# Tuning a nanobody against ribonuclease VapC

The starting design was a 116-residue nanobody set against a largely helical surface of ribonuclease VapC from Nitrospirillum amazonense. All structures and outcomes described here were computed, and none was verified by measurement.

Target: MLTARRLYVDANIIIYFFKAGGVLQQKAIEAFSYAQANRIPLITSELTVAECLFGPHKAGNQALVEGYRQLFHELGIFQLVPIKLQTIEAAARLGAHHQIKLMDALHVATAIEAGCDSLLTNDLKIRAGVDVQIIQFSGL

Starting nanobody: QVQLQESGGGLVQPGGSLRLSCAASGDTSSIFLMGWYRQSPGKQRELVATITNAGIADHVYSVKGRFTISRENAKNAWYLQMNSLKPEDTGVYYCHALDKSMRQSWGQGTQVTVSS

Folding the sequences together gives this model.
């Protein structure tokens, strides 16, 4: 159950929605469907777009590339936050202070900058103690 | 609103085949993701296969190589071809649609029984 007002979604959850099959895809569908039904804005970053597209481009999977482009650009489900230098600097400080990997800190810093109260992730290493509530996808 | 109707379920011997069909009506132009779920006795409903409006198909590992999801956009229909059926494939199969606003629609279910 999602109790967020503005929910930041990391790349793995979006990848699960699109192609994981089984339980992970089913849970991602339910989470996004719940968010839309309850008018919870779904936020992610331009970094997430790169994370979703990289594998499909490496594999030459043009259908999947087009699927992600449709998801991000045509369906309008996600609000995409630009990567700004101030956010990158905040991520470095946040990551060092909370002992979080830099990539995870970039997502957390972006979520904070976008006014998100919650961050949905399947990364068990992101922990409480930041200014955003961490919602573990496995606990949904 | 989208309405879904399954057909093609039945009783089949192990190793046999069935083809499930799902016909959609109503606001079908907004369908983004189409799928099949199943519910075996005593278990939760589980995803079996999905296909997007762009043709990206995905199947759960337990059915990969045996089941194939496909779609026919002109008829607002999608199908599940089930080959090499096993007793563990027994259950109620539901077609599922997700529209561009993330609203879910479900069929009523069709029984598939694989038995000697």

Numbering is sequential along each chain and follows no antibody scheme. All three binding loops (CDRs) met the target. The binder's Phe32 and Leu33 in CDR1, Ile56 in CDR2, and Leu98 and Met102 in CDR3 covered a hydrophobic patch including target Phe17, Phe18, Ile29 and Leu75. Alongside, framework residues Tyr37, Arg45 and Leu47 engaged target Gln26.

Each candidate was built from and compared with the baseline, the best design up to that point.

## N53Y + M102Y

Asn53 in CDR2 grazed target Gln70, while Met102 nestled among target Phe17, Phe32, Gln36 and Ile77. The predicted effect on binding was strongly negative, and the pair was dropped. Both tyrosines kept the old partners, but binder Phe32 lost target Gln70, and binder Gln104 lost its hydrogen bond to target Glu30. A rigid ring may have fitted position 102 poorly, though neither change was isolated.

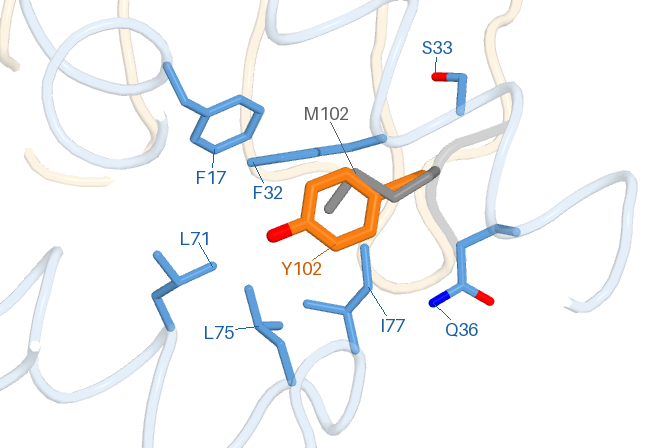
M102Y, with the old side chain gray, the new one orange, and target residues including Phe17, Phe32 and Ile77 blue. These views use one predicted model apiece and draw its polar contacts as dashes; the description keeps to bonds found in a majority of the models.

## D58M + L98F

Asp58 in CDR2 hydrogen-bonded to the backbone of target Gly21, and Leu98 rested against target Phe17 and Ile29. The short version: likely much worse binding, so the baseline stood. Met58 touched target Lys19 but gave up the hydrogen bond. Phe98 additionally reached target Ser33, while binder Met102 lost target Phe17. The missing bond, crowding within CDR3, or both could have been responsible.

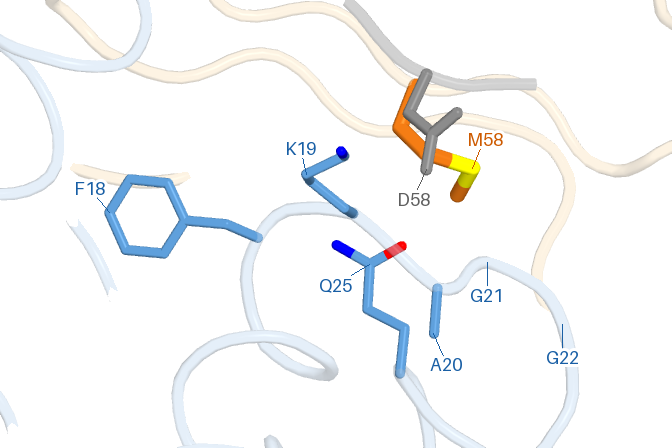
D58M beside target Lys19, Ala20 and Gly21.

## F32Y + M102K

Binder Phe32 touched target Phe17, Phe18, Gln70 and Leu75, and Met102 lay in the neighbouring hydrophobic site. Had this pair been adopted, the target would have been held far more weakly, by prediction. No reliable placement of the nanobody emerged, so new contacts could not be read. Burying a charge or a hydroxyl in oily surroundings was a plausible cost.

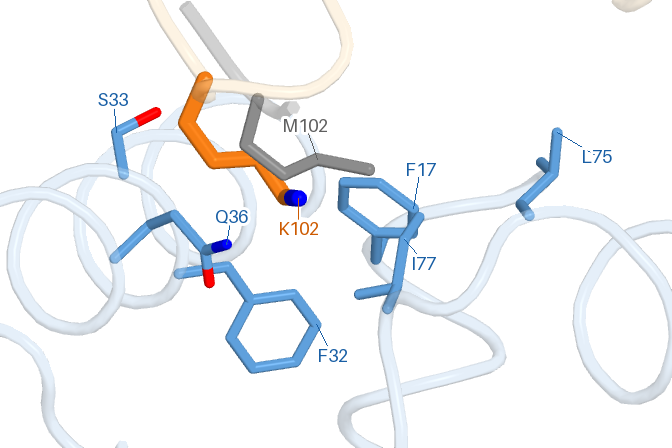
M102K with target Phe17, Phe32 and Ile77.

## N53V

Asn53 had only a glancing contact with target Gln70. N53V made predicted binding essentially no different and was not kept. Valine found no steady partner. Elsewhere, binder Asp58 gained a salt bridge to target Lys19, while binder Phe32 traded target Phe18 and Gln70 for Ile77, shifts that may have cancelled out.

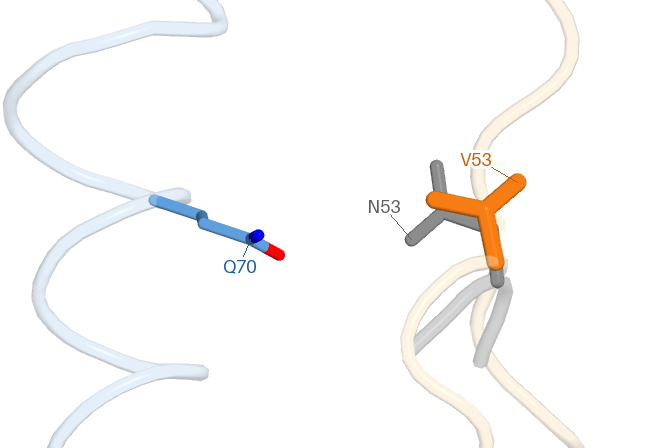
N53V near target Gln70.

## D58N

Asp58 faced a target loop, bonding to the backbone of Gly21. The modelled effect of D58N on binding was positive, and this candidate became the baseline. Asn58 hydrogen-bonded to the backbone of target Phe18 and lay against Lys19 and Gly21. Unlike charged aspartate, asparagine can donate a side-chain hydrogen bond to a backbone carbonyl, which probably suited this loop. The contacts with target Gln70 and Glu30 that N53Y + M102Y had lost vanished here too, so their loss alone hardly explained that earlier result.

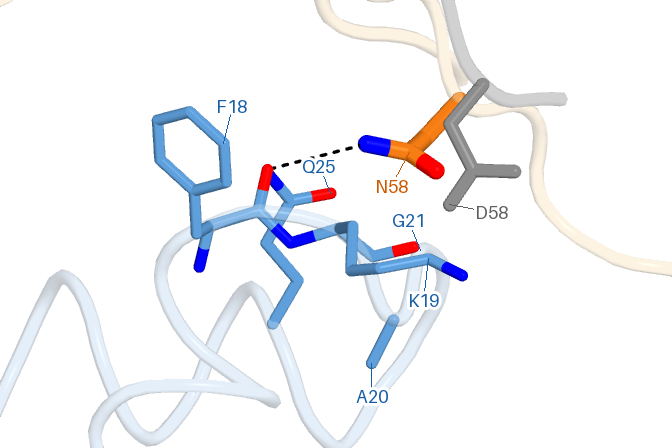
D58N beside target Phe18, Lys19 and Gly21.

## T50R + N58R

Thr50 in CDR2 touched and hydrogen-bonded to target Gln25, while Asn58 held the adjacent target loop. In short, binding was likely far worse, and both changes were discarded. Arg50 kept a bond to Gln25, but Arg58 merely skimmed the loop, and binder Leu33 lost target Ile29. Two long, positive side chains may have been too much for this space.

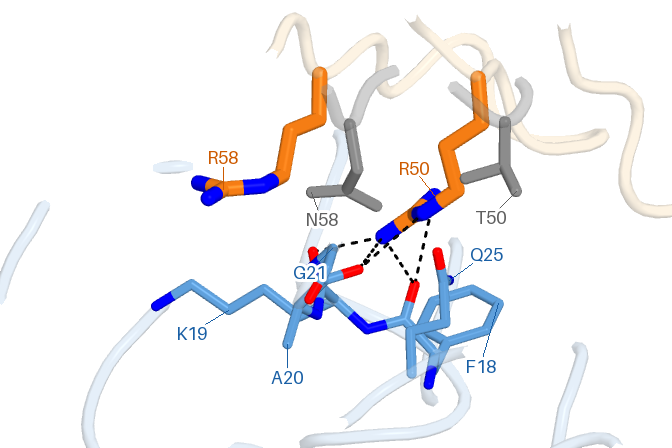
T50R + N58R with target Phe18, Lys19, Gly21 and Gln25.

## F32L + L98Y

Binder Phe32 covered target Phe17, Phe18 and Leu75, and Leu98 met target Phe17 and Ile29. With this pair, the target was expected to be held much more weakly, so the baseline remained. The complex was too uncertain to assign contacts. As with L98F, a ring at position 98 accompanied a large loss, suggesting limited room without proving it.

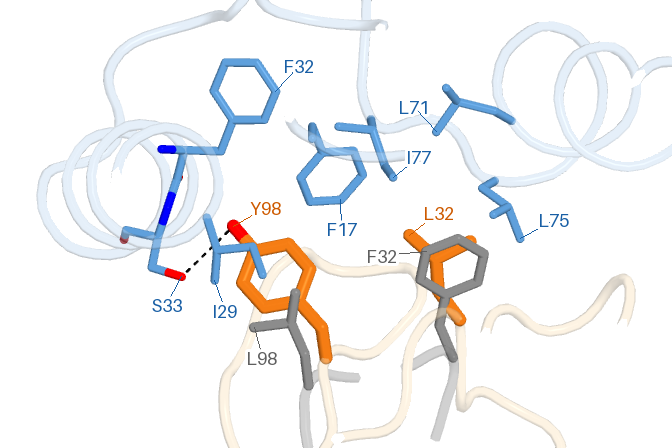
F32L + L98Y with target Phe17, Ile29 and Leu75.

## I56V

Ile56 leaned on target Phe18 and Leu64. I56V left computed binding about the same and was set aside. Valine, one carbon smaller, touched target Ala63 and Leu64, apparently providing comparable hydrophobic cover.

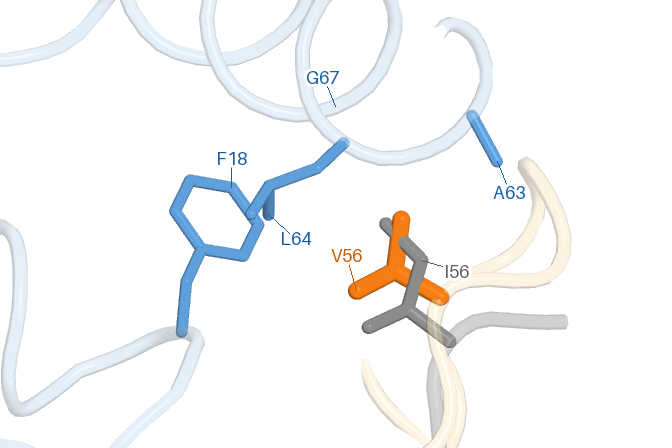
I56V near target Phe18, Ala63 and Leu64.

## L33M + A54V

Leu33 contacted target Ile29, and Ala54 in CDR2 brushed target Gln70. The predicted effect on binding was positive, and both changes joined D58N in the baseline. Met33 spanned target Phe17 and Ile29, while Val54 lightly touched target Ala63, Gly67 and Gln70. Methionine's flexible reach may have covered the hydrophobic patch better, but the two contributions were not separated.

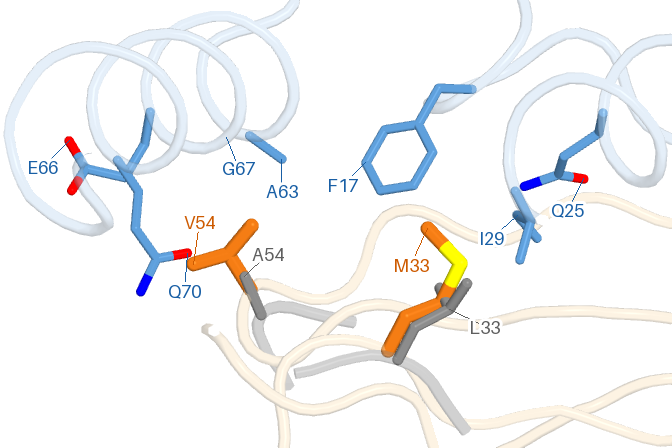
L33M + A54V with target Phe17, Ile29, Ala63 and Gln70.

## S101R

Ser101 in CDR3 scarcely reached target Gln36. The short version for S101R: likely no change in binding, and no new baseline. Arginine made the same faint contact, suggesting that its added length and charge stayed mostly in solvent.

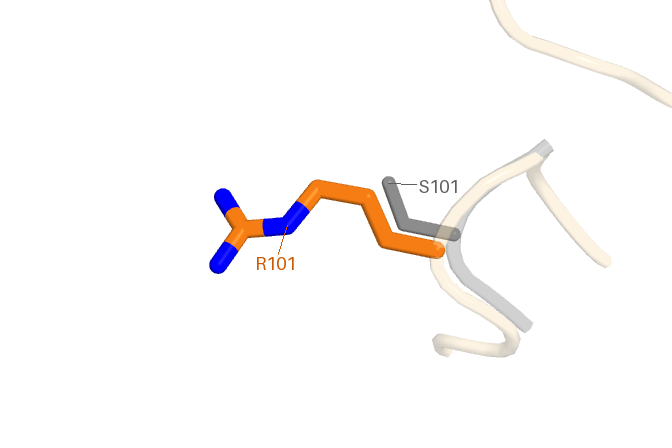
S101R, with no target residue close enough to draw.

## I56V + Q104H

Ile56 lay against target Phe18 and Leu64, and Gln104 in CDR3 against target Ser33. The target was predicted to be held about equally tightly, so neither change was adopted. Val56 kept both partners, and His104 added a hydrogen bond to Ser33. Such a bond may only have replaced one to water.

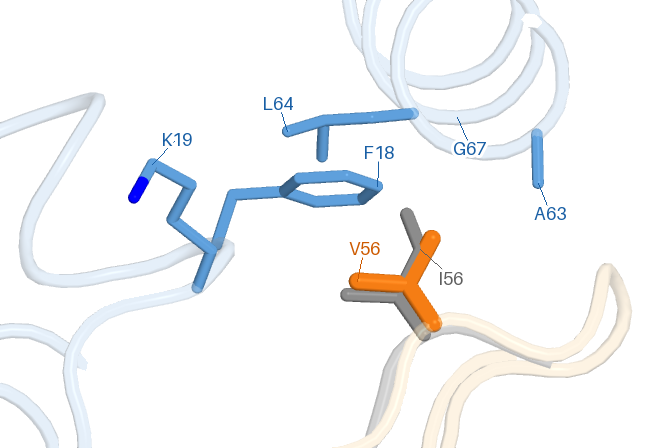
I56V beside target Phe18, Lys19 and Leu64.

## A57T

Ala57 in CDR2 had no consistent contact with the target. A57T made modelled binding no different to speak of and was left out. Threonine found no partner either, presumably because this position lay outside the contact surface.

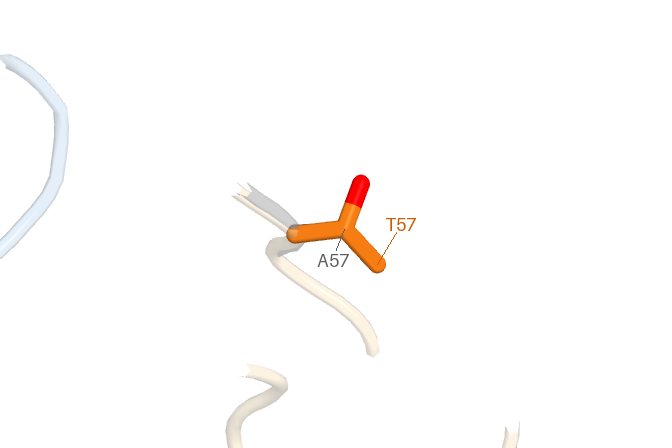
A57T, with no target residue within drawing range.

## I56V with Met33 and Val54 present

Ile56, still touching target Phe18 and Leu64, was again shortened on its own. The computed effect on binding was neutral, and isoleucine stayed. Valine retained both contacts and added target Ala63, reinforcing the impression that either branched side chain fitted.

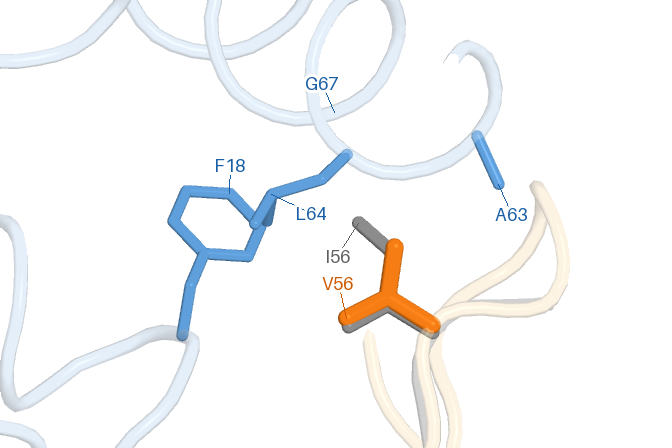
I56V among target Phe18, Ala63, Leu64 and Gly67.

## V54Y

Val54 skirted target Ala63, Gly67 and Gln70. In brief, binding was likely unchanged, and valine remained. Tyr54 settled against Gln70 and hydrogen-bonded to target Glu74. These added contacts did not explain the flat result, although stripping water from polar groups might have offset them.

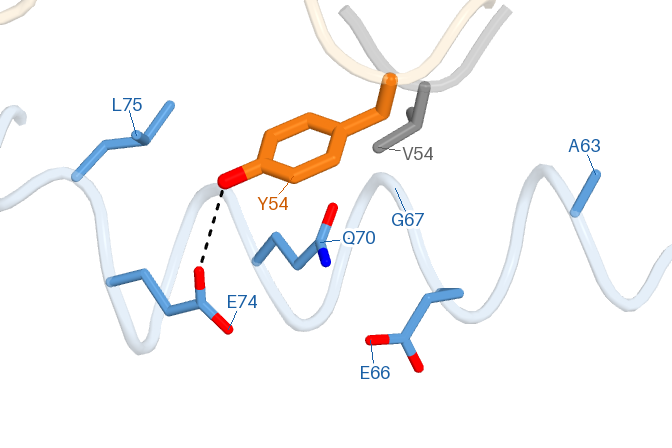
V54Y near target Gly67, Gln70 and Glu74.

## L98I

Leu98 bridged target Phe17 and Ile29. Had L98I been adopted, the predicted hold on the target would have been about as tight. Ile98 kept only Ile29, while binder Met102 gained contact with target Ser33. Preserving size and hydrophobicity probably made the change tolerable.

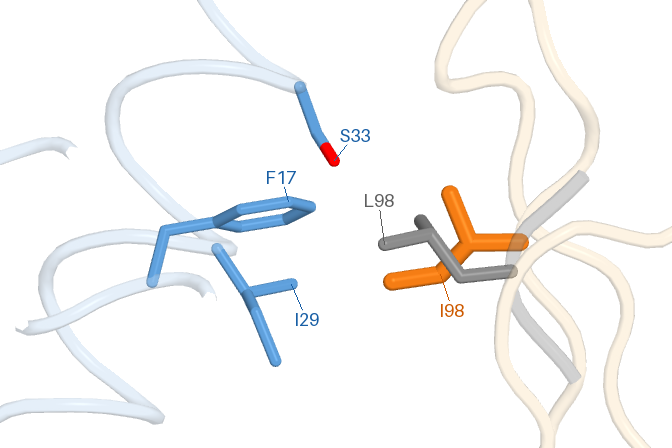
L98I with target Phe17, Ile29 and Ser33.

## F32I

Binder Phe32 sat against target Phe17, Phe18 and Leu75. F32I made expected binding neither clearly stronger nor weaker, and phenylalanine was retained. Ile32 touched only Leu75, so the ring appeared dispensable in this baseline, perhaps because other binder residues also covered the two target phenylalanines.

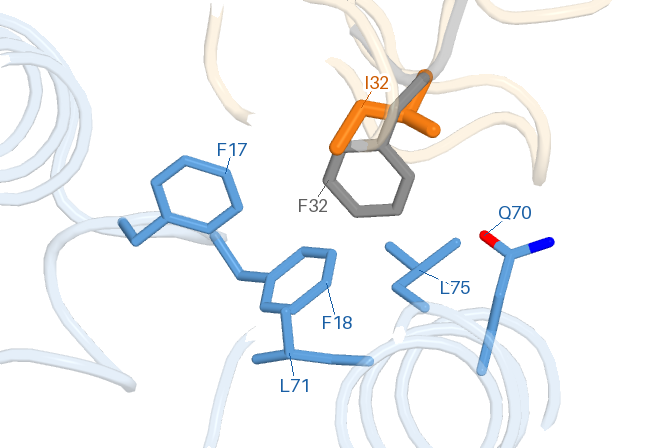
F32I beside target Phe17, Phe18 and Leu75.

## M33V

Met33 reached target Phe17 and Ile29. The effect of M33V on predicted binding was neutral, leaving the baseline intact. Val33 kept Phe17 but lost Ile29. Methionine's length therefore seemed unnecessary, and the earlier gain might have come from contact with Phe17, from A54V, or from both.

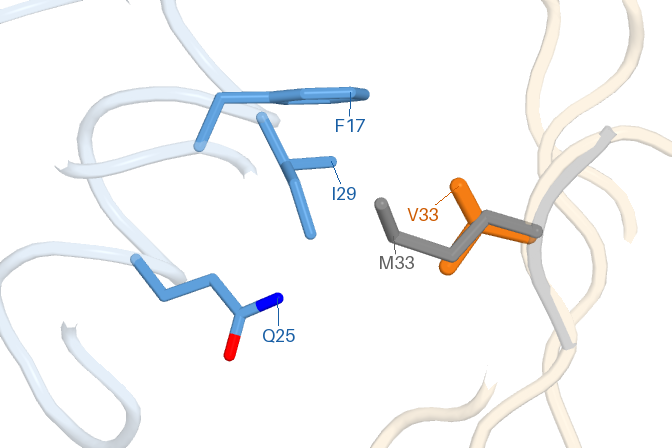
M33V with target Phe17, Gln25 and Ile29.

## A57T + S101R

Ala57 lacked a steady partner, and Ser101 just brushed target Gln36. The short version: likely no change in binding, so neither was carried forward. Thr57 remained unengaged and Arg101 only grazed Gln36, consistent with two peripheral changes that had also been neutral separately.

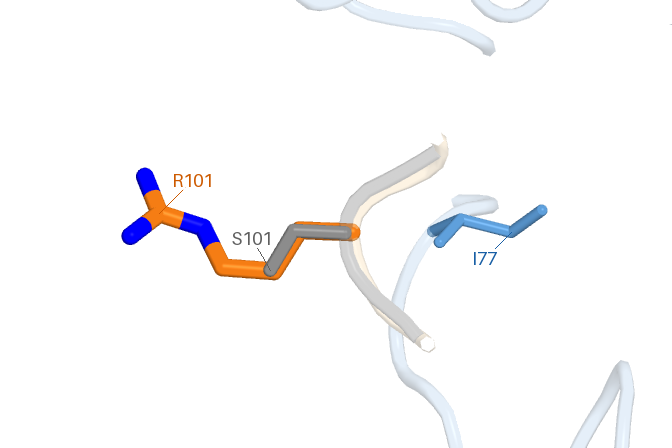
S101R near target Ile77.

## The resulting design

The best design carried L33M + A54V + D58N. Its predicted binding was far better than that of the start, and its interface was modelled with confidence.

Final nanobody: QVQLQESGGGLVQPGGSLRLSCAASGDTSSIFMMGWYRQSPGKQRELVATITNVGIANHVYSVKGRFTISRENAKNAWYLQMNSLKPEDTGVYYCHALDKSMRQSWGQGTQVTVSS

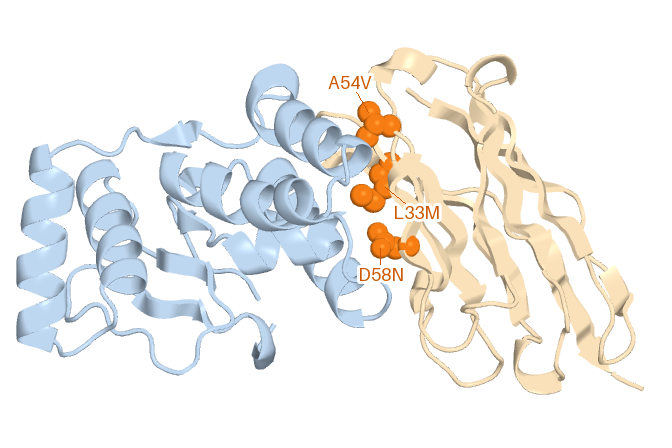
The whole final complex, with the target pale blue, the binder pale orange, and the side chains from L33M + A54V + D58N as orange spheres.

## What this target wants from a binder

The predictions favoured hydrophobic side chains at binder positions 32, 33, 56, 98 and 102, covering the patch around target Phe17, Phe18 and Ile29. Exact identity was often flexible: phenylalanine or isoleucine served at 32, methionine or valine at 33, isoleucine or valine at 56, and leucine or isoleucine at 98. Methionine remained the supported choice at 102.

Beside that patch, they favoured asparagine at binder position 58, bonding to the target backbone, which was the only improvement traced to a single change. Binder Thr50 and the framework's Tyr37, Arg45 and Leu47 continued to hold the region around target Gln25 and Gln26. Valine and tyrosine fared alike at 54, while N53V, A57T and S101R offered nothing at the periphery.

The predictions argued against aromatic rings at 98, tyrosine or lysine at 102, and long side chains at 50 and 58. Each of those appeared only in paired changes, so the evidence was firmer against the combinations than against any one residue.